Biochemist: The target is a plasmid mobilization protein from Burkholderia, possibly just one domain of it: MLSKVLHDEPPGASTVKPASAEKIQLNVQLTQDEHSALCAAAASEGLRRTEWVVKLIRATLTRKPQFNRAELDALMESNRQIAAIGRNLNQIARNINMDPNASRSVTVERIRELLAEIDEHQVEVRMLTDASLNRWSTSS

The starting minibinder is: MEEFIKFIKKVEERSFLAYFLKFKKDKAKKIGEKIKEAKNGDIEEALEELEDLLKAYRFLLAVYRDEGGDDYEEFKEIIIELIKEE

This is the structural model for those sequences.
Amino acid sequence: MLSKVLHDEPPGASTVKPASAEKIQLNVQLTQDEHSALCAAAASEGLRRTEWVVKLIRATLTRKPQFNRAELDALMESNRQIAAIGRNLNQIARNINMDPNASRSVTVERIRELLAEIDEHQVEVRMLTDASLNRWSTSS
Amino acid sequence: MEEFIKFIKKVEERSFLAYFLKFKKDKAKKIGEKIKEAKNGDIEEALEELEDLLKAYRFLLAVYRDEGGDDYEEFKEIIIELIKEE
């Protein structure tokens, strides 16, 4: 199965806890061969058929590991710490540029590369947390 | 990808990913403290720690974006090492 086929899921849809007691049934028709393959796949994972189908649907719709609330909180706190590091590194780069005794071109260049990586990280974390928080903010 | 998904499920959900993320959050805090107090001489070590931290996050987030390629093998190795250090 190509896990890279797509993420066609709307933002924030992947981590909604099934806290709702409401369940909606779907009726589907399978060929004999499809049903046998489904039974074999479920048995190989120690799951009942319906359990296996639900997990397949969730994995397909999300296409990624699911962060719970504690994991998302840890990501957001780490992002705040990294942002503070970025501001401190900017100040240090300014101080190095003003110090005639510093070995400045190498260290400043490395600082600027790391600042760019910090920016990329913050963008990625924001995209992930916005999708998750949008879904959870309606229930929290 | 299928092997990676099975590995994550095997390691048990919330406990392993949550522990990994908490550990990296704590490391980010310590790196920030080192940089806040650093003079020019100490910053290189803190920069190495920061670069390693960002690399670890980049691998984790690449799995999330489904862009894994060779990064999945490195991420899998990191997770396996964390299991062994328990």

Structural biologist: All structures and effects on binding here are computed predictions, not measurements.

Biochemist: The first trial is K25L+Y72M. Is its predicted effect on affinity enhancing, neutral or detrimental?

Structural biologist: Neutral, so the starting design remains our template. On binder helix 1, leucine lies against the target's E77 and S78 as lysine did, suggesting the charge is dispensable. Position 72, on helix 3, makes no lasting contact either way.

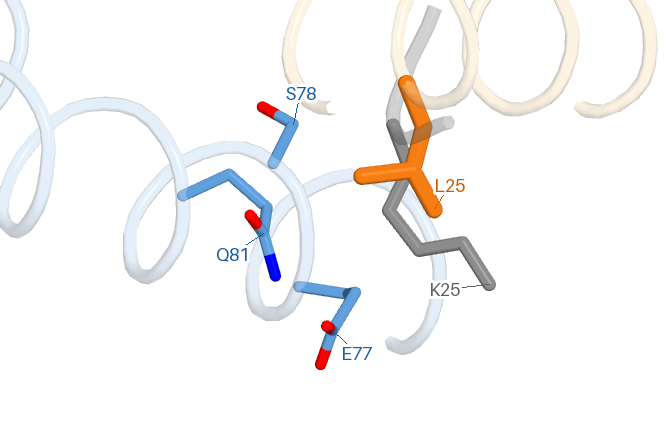
K25L (old side chain gray, new orange) near the target's E77, S78 and Q81 (blue), with the old binder overlaid on the new pose. In every panel, a dashed line is a polar contact in that particular model; the text follows the consensus of the predictions, so the two can differ.

Biochemist: What is the predicted verdict on L21F: a help, a hindrance or neither?

Structural biologist: A hindrance. This helix 1 leucine rests on the target's E71 and L75. Phenylalanine also reaches F67 and A74, but the binder shifts, perhaps to accommodate the ring.

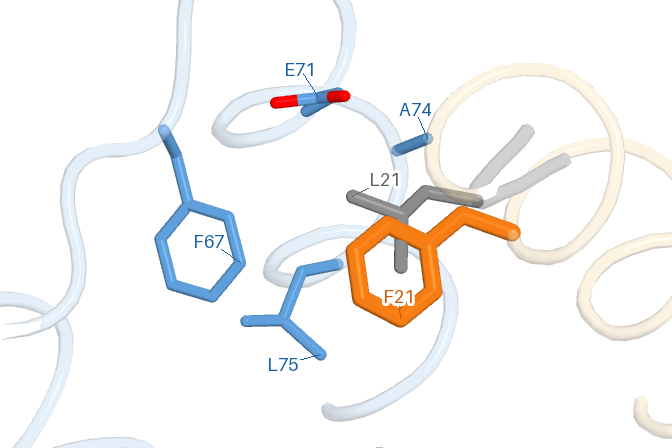
L21F with target F67, E71, A74 and L75, the old binder overlaid.

Biochemist: L50K+L61M and the template are predicted to bind about equally. True or false?

Structural biologist: False; the variant does far worse, with no reliable placement on the target. On helix 2, L50 touched the target's I85 and L114, and L61 its E124 and L128. Burying lysine's charge between hydrophobic residues is a plausible cause, though the mutations come together.

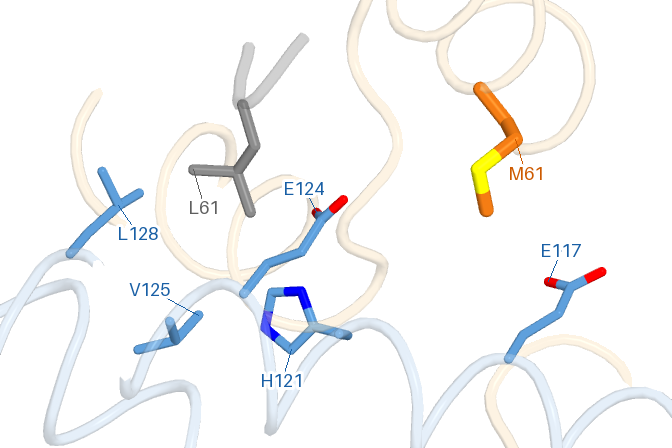
L61M near target H121, E124 and L128, the variant overlaid on the earlier pose.

Biochemist: Does K25F strengthen predicted binding?

Structural biologist: No, it weakens it. The ring keeps the target's E77 but trades S78 for Q81. The binder moves, and its L47 and L54 lose target L89 and H121 respectively, so the bulk may unsettle helix 2.

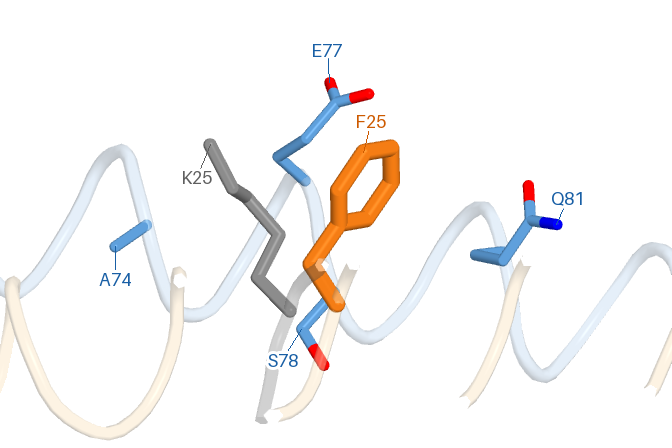
K25F beside target E77, S78 and Q81.

Biochemist: Would you expect L50I+L53V to destabilise the complex?

Structural biologist: Yes, severely; no convincing bound arrangement emerges. L50 sat against the target's I85 and L114, while its helix 2 neighbour L53 only grazed I82. Both replacements branch near the backbone, which may suit this helix poorly, but their effects aren't separated.

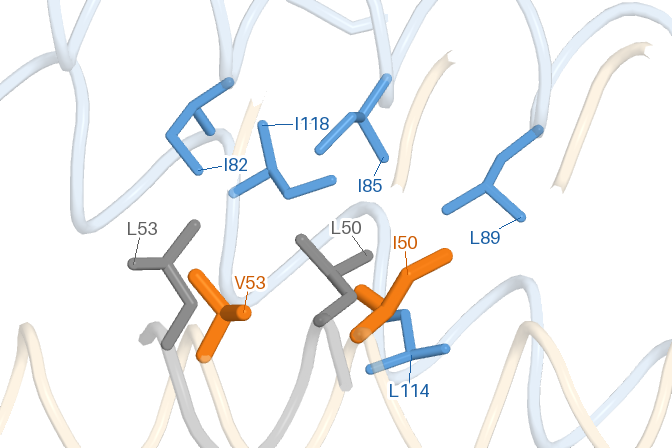
L50I+L53V with target I82, I85 and L114.

Biochemist: How would you classify the computed effect of D66S?

Structural biologist: Neutral. Neither aspartate nor serine in this binder loop holds a contact with the target. Elsewhere, binder R14 comes near the similarly charged target K55, at no evident cost.

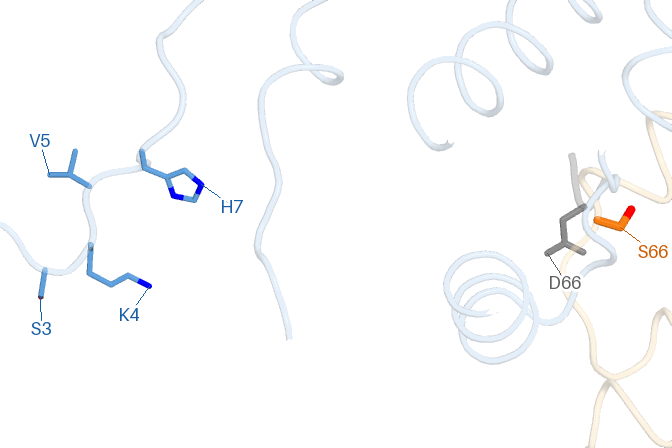
D66S with target S3, K4, V5 and H7.

Biochemist: Should L47Y help, hinder or do neither?

Structural biologist: It should hinder. This helix 2 leucine meets the target's L89, R110 and L114. Tyrosine exchanges R110 for V106 and I111, and the binder shifts, pulling its I43 off target I92. Salt bridges appear elsewhere, but the ring seems too large for this spot.

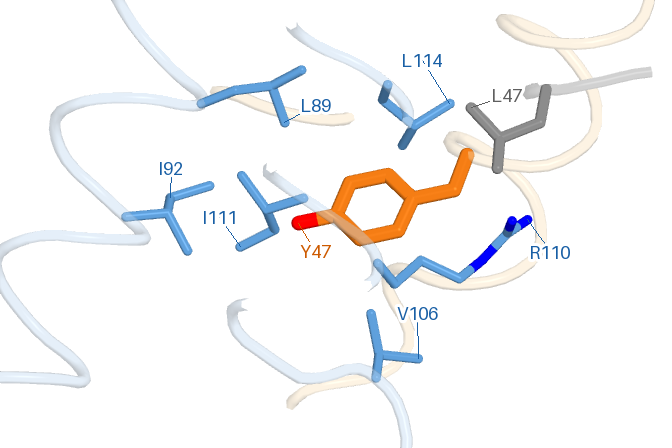
L47Y among target L89, V106, R110, I111 and L114, the old binder overlaid.

Biochemist: True or false: L60H leaves predicted binding about the same.

Structural biologist: False; it is worse. Neither residue at this helix 2 position keeps a target contact, so there is no direct explanation. The binder does move, and a polar ring might disturb its own packing.

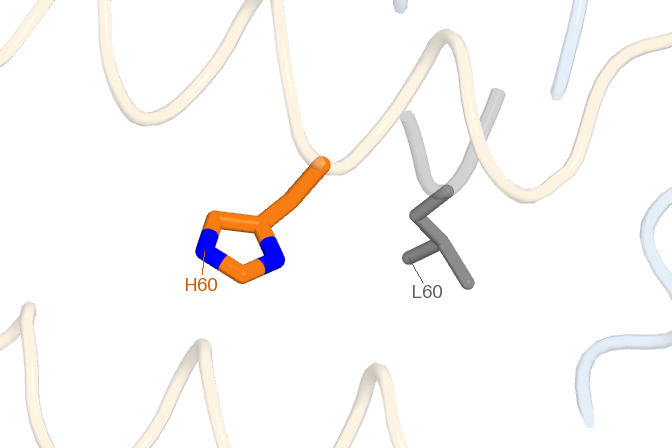
L60H with the old binder overlaid and no target residue close enough to draw.

Biochemist: Does I35T give stronger modelled binding?

Structural biologist: Yes, and it becomes the template. Isoleucine on helix 1 touched only the target's L89. Threonine keeps that contact and hydrogen-bonds to target N88, as does the backbone of binder G32. A methyl and a hydroxyl seem well suited to this boundary between hydrophobic and polar surface.

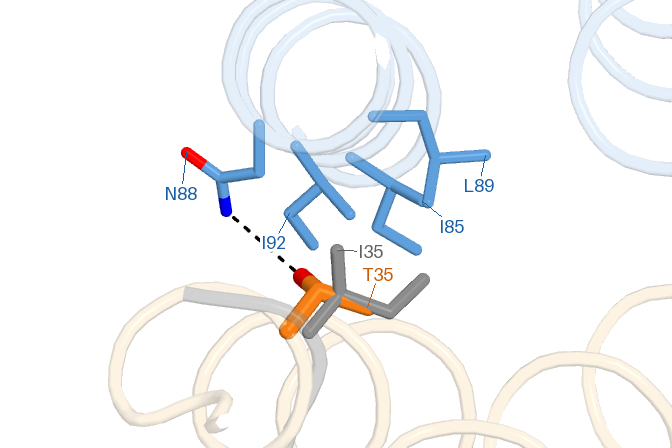
I35T with target N88 and L89, the old binder overlaid.

Biochemist: Is L50M likely to destabilise the complex?

Structural biologist: Yes, greatly. Methionine retains the target's I85 and L114 and adds I82 and I118, so the contacts alone don't explain it. The site may need leucine's particular shape more than extra reach.

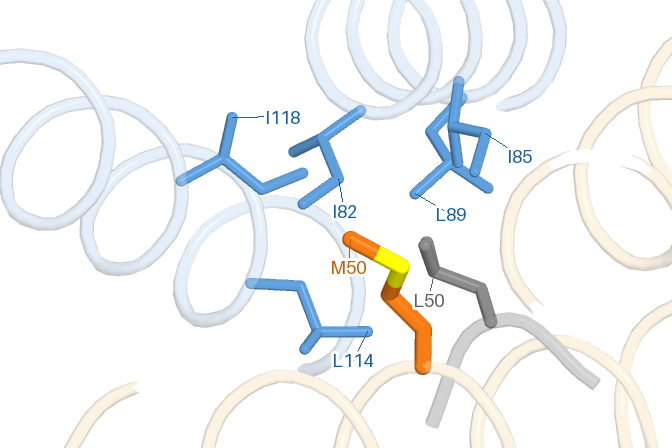
L50M among target I82, I85, L114 and I118.

Biochemist: In the prediction, is G32N enhancing, neutral or detrimental?

Structural biologist: Enhancing, so it joins I35T in the template. Glycine offered only a backbone hydrogen bond to the target's N88. Asparagine bonds to both Q81 and N88 and lies against I85, while binder A28 also meets Q81. Its amide can donate and accept hydrogen bonds, which probably suits these two target amides.

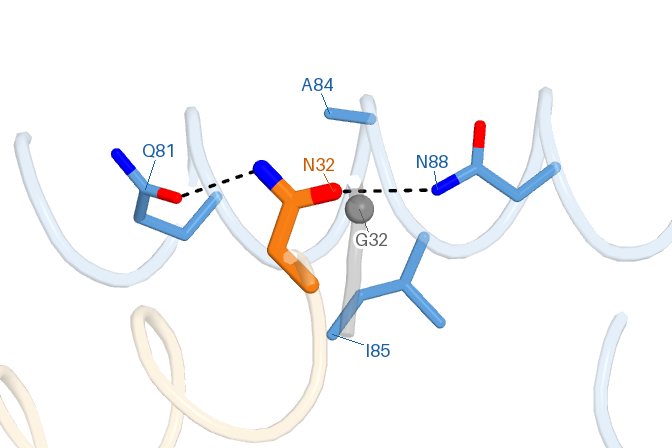
G32N with target Q81, I85 and N88.

Biochemist: What is the computed verdict on F4I?

Structural biologist: Neither help nor hindrance. Near the start of helix 1, phenylalanine touched the target's L30, whereas isoleucine has no stable partner. That contact appears to matter little.

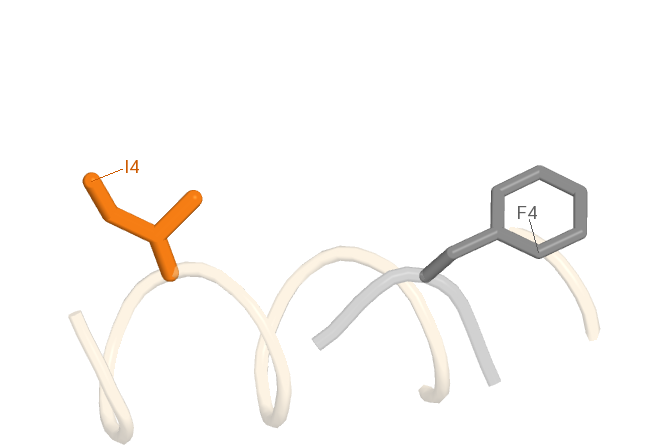
F4I with the old binder overlaid and no target residue within drawing range.

Biochemist: L50I alone is predicted to match the template. True or false?

Structural biologist: False; it is far worse. Isoleucine keeps the target's I85 and L114 and adds L89, but the binder shifts and its A28 leaves target Q81. With methionine also faring badly, hydrophobicity alone seems insufficient here.

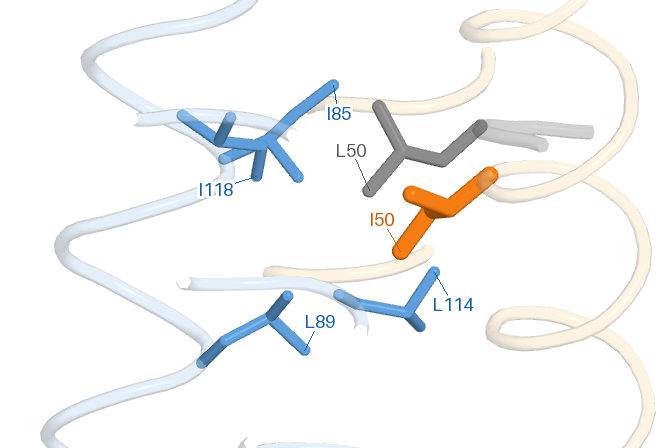
L50I with target I85, L89 and L114.

Biochemist: Does L17I+Y72F tighten predicted binding?

Structural biologist: No, it stays about level. On helix 1, residue 17 keeps the target's E71 but loses F67. Residue 72, which touches target P65 in this template, loses that contact as phenylalanine. The binder shifts, apparently tolerating both losses.

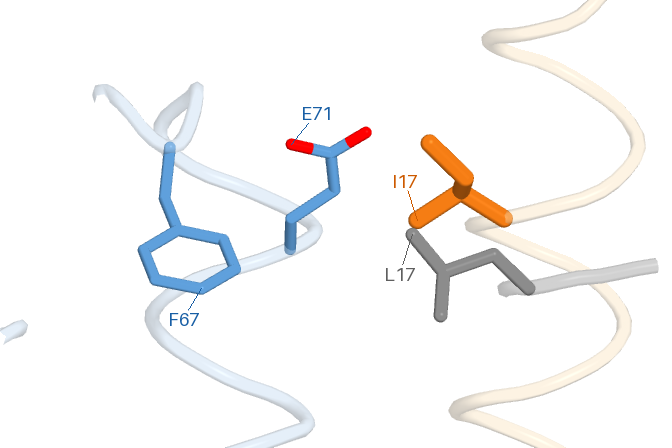
L17I beside target F67 and E71.

Biochemist: Would you expect L61A to make the complex less stable?

Structural biologist: No, stability likely stays the same. Alanine still touches the target's E124, as leucine did. Binder Y57 loses its hydrogen bond to target S78, while binder K24 gains bonds to S78 and H121, possibly compensating.

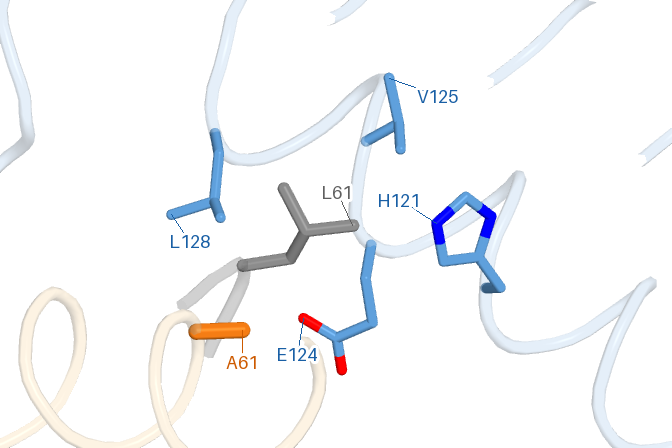
L61A near target H121, E124 and L128.

Biochemist: How do you class the modelled effect of K10Y?

Structural biologist: Neutral. The helix 1 lysine lay against the target's T60, and tyrosine finds no lasting contact. Binder V11 also leaves target W52, so this stretch probably contributes little.

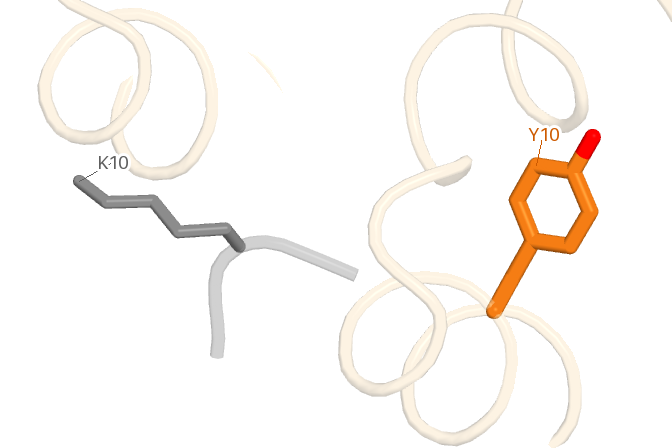
K10Y with the old binder overlaid and no target residue near enough to show.

Biochemist: Is F7I+A18S a predicted help, a hindrance or neither?

Structural biologist: A help, and both helix 1 mutations enter the template. Position 7 has no persistent target contact before or after. Alanine 18 only brushed the target's E71, whereas serine hydrogen-bonds to it through side chain and backbone. Binder Y64 also gains a backbone bond to target K64. A hydroxyl meeting a carboxylate is a plausible explanation, but neither mutation is tested alone.

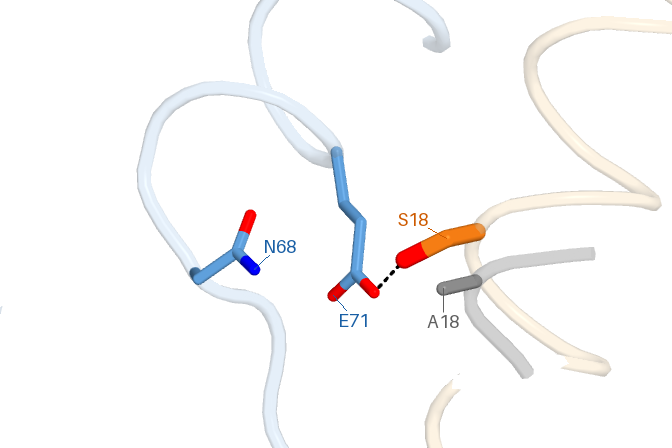
A18S beside target N68 and E71.

Biochemist: True or false: L53S and the template are expected to bind about equally.

Structural biologist: False; the variant should bind worse. Leucine rests on the target's I82, and the small, polar serine loses that contact, probably leaving a hydrophobic patch less covered. Further away, binder R14 loses its salt bridge to target E45, and binder L17 leaves F67 and E71.

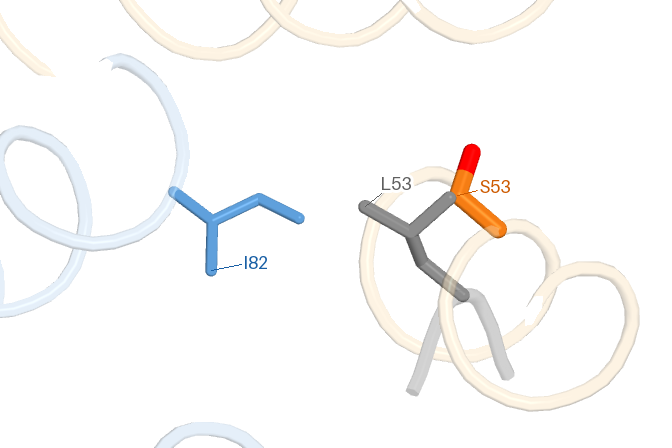
L53S with target I82.

Biochemist: Which design is best overall?

Structural biologist: The one carrying F7I+A18S+G32N+I35T, predicted to bind far better than the start, with a confidently modelled interface: MEEFIKIIKKVEERSFLSYFLKFKKDKAKKINEKTKEAKNGDIEEALEELEDLLKAYRFLLAVYRDEGGDDYEEFKEIIIELIKEE

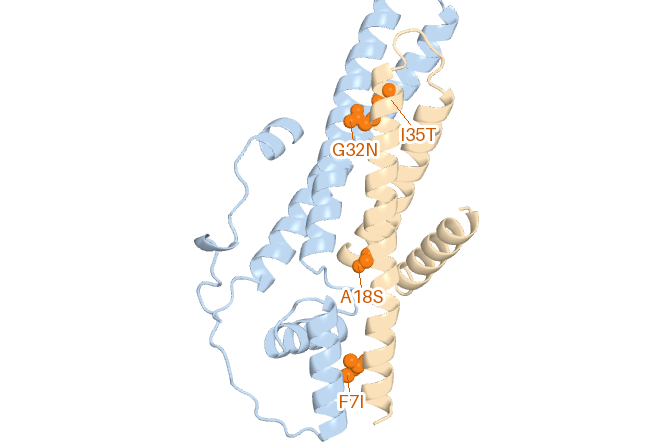
The whole final complex, target pale blue and binder pale orange, with side chains that differ from the start as orange spheres.

Biochemist: What does this target want from a binder?

Structural biologist: The predictions favor leucines at binder positions 47, 50, 53 and 54, covering the target's hydrophobic I82, I85, L89 and L114. Position 50 looks the most demanding. Along helix 1, they favor compact hydrogen-bonding residues: N32 and T35 facing the target's Q81 and N88, and probably S18 facing E71.

The model also has binder Y57 against target L75, S78 and H121, and binder Y64 against P65 and F67. Salt bridges join binder E44 and E51 to target R110, binder R65 to target E124, and binder R14 to target E45. None of these binder residues is mutated, so their importance is inferred.

Binder positions 4, 10, 61 and 66 tolerate the changes tried. The predictions argue against aromatic rings at 21, 25 and 47, serine at 53, histidine at 60, and replacing leucine 50, even with a close relative.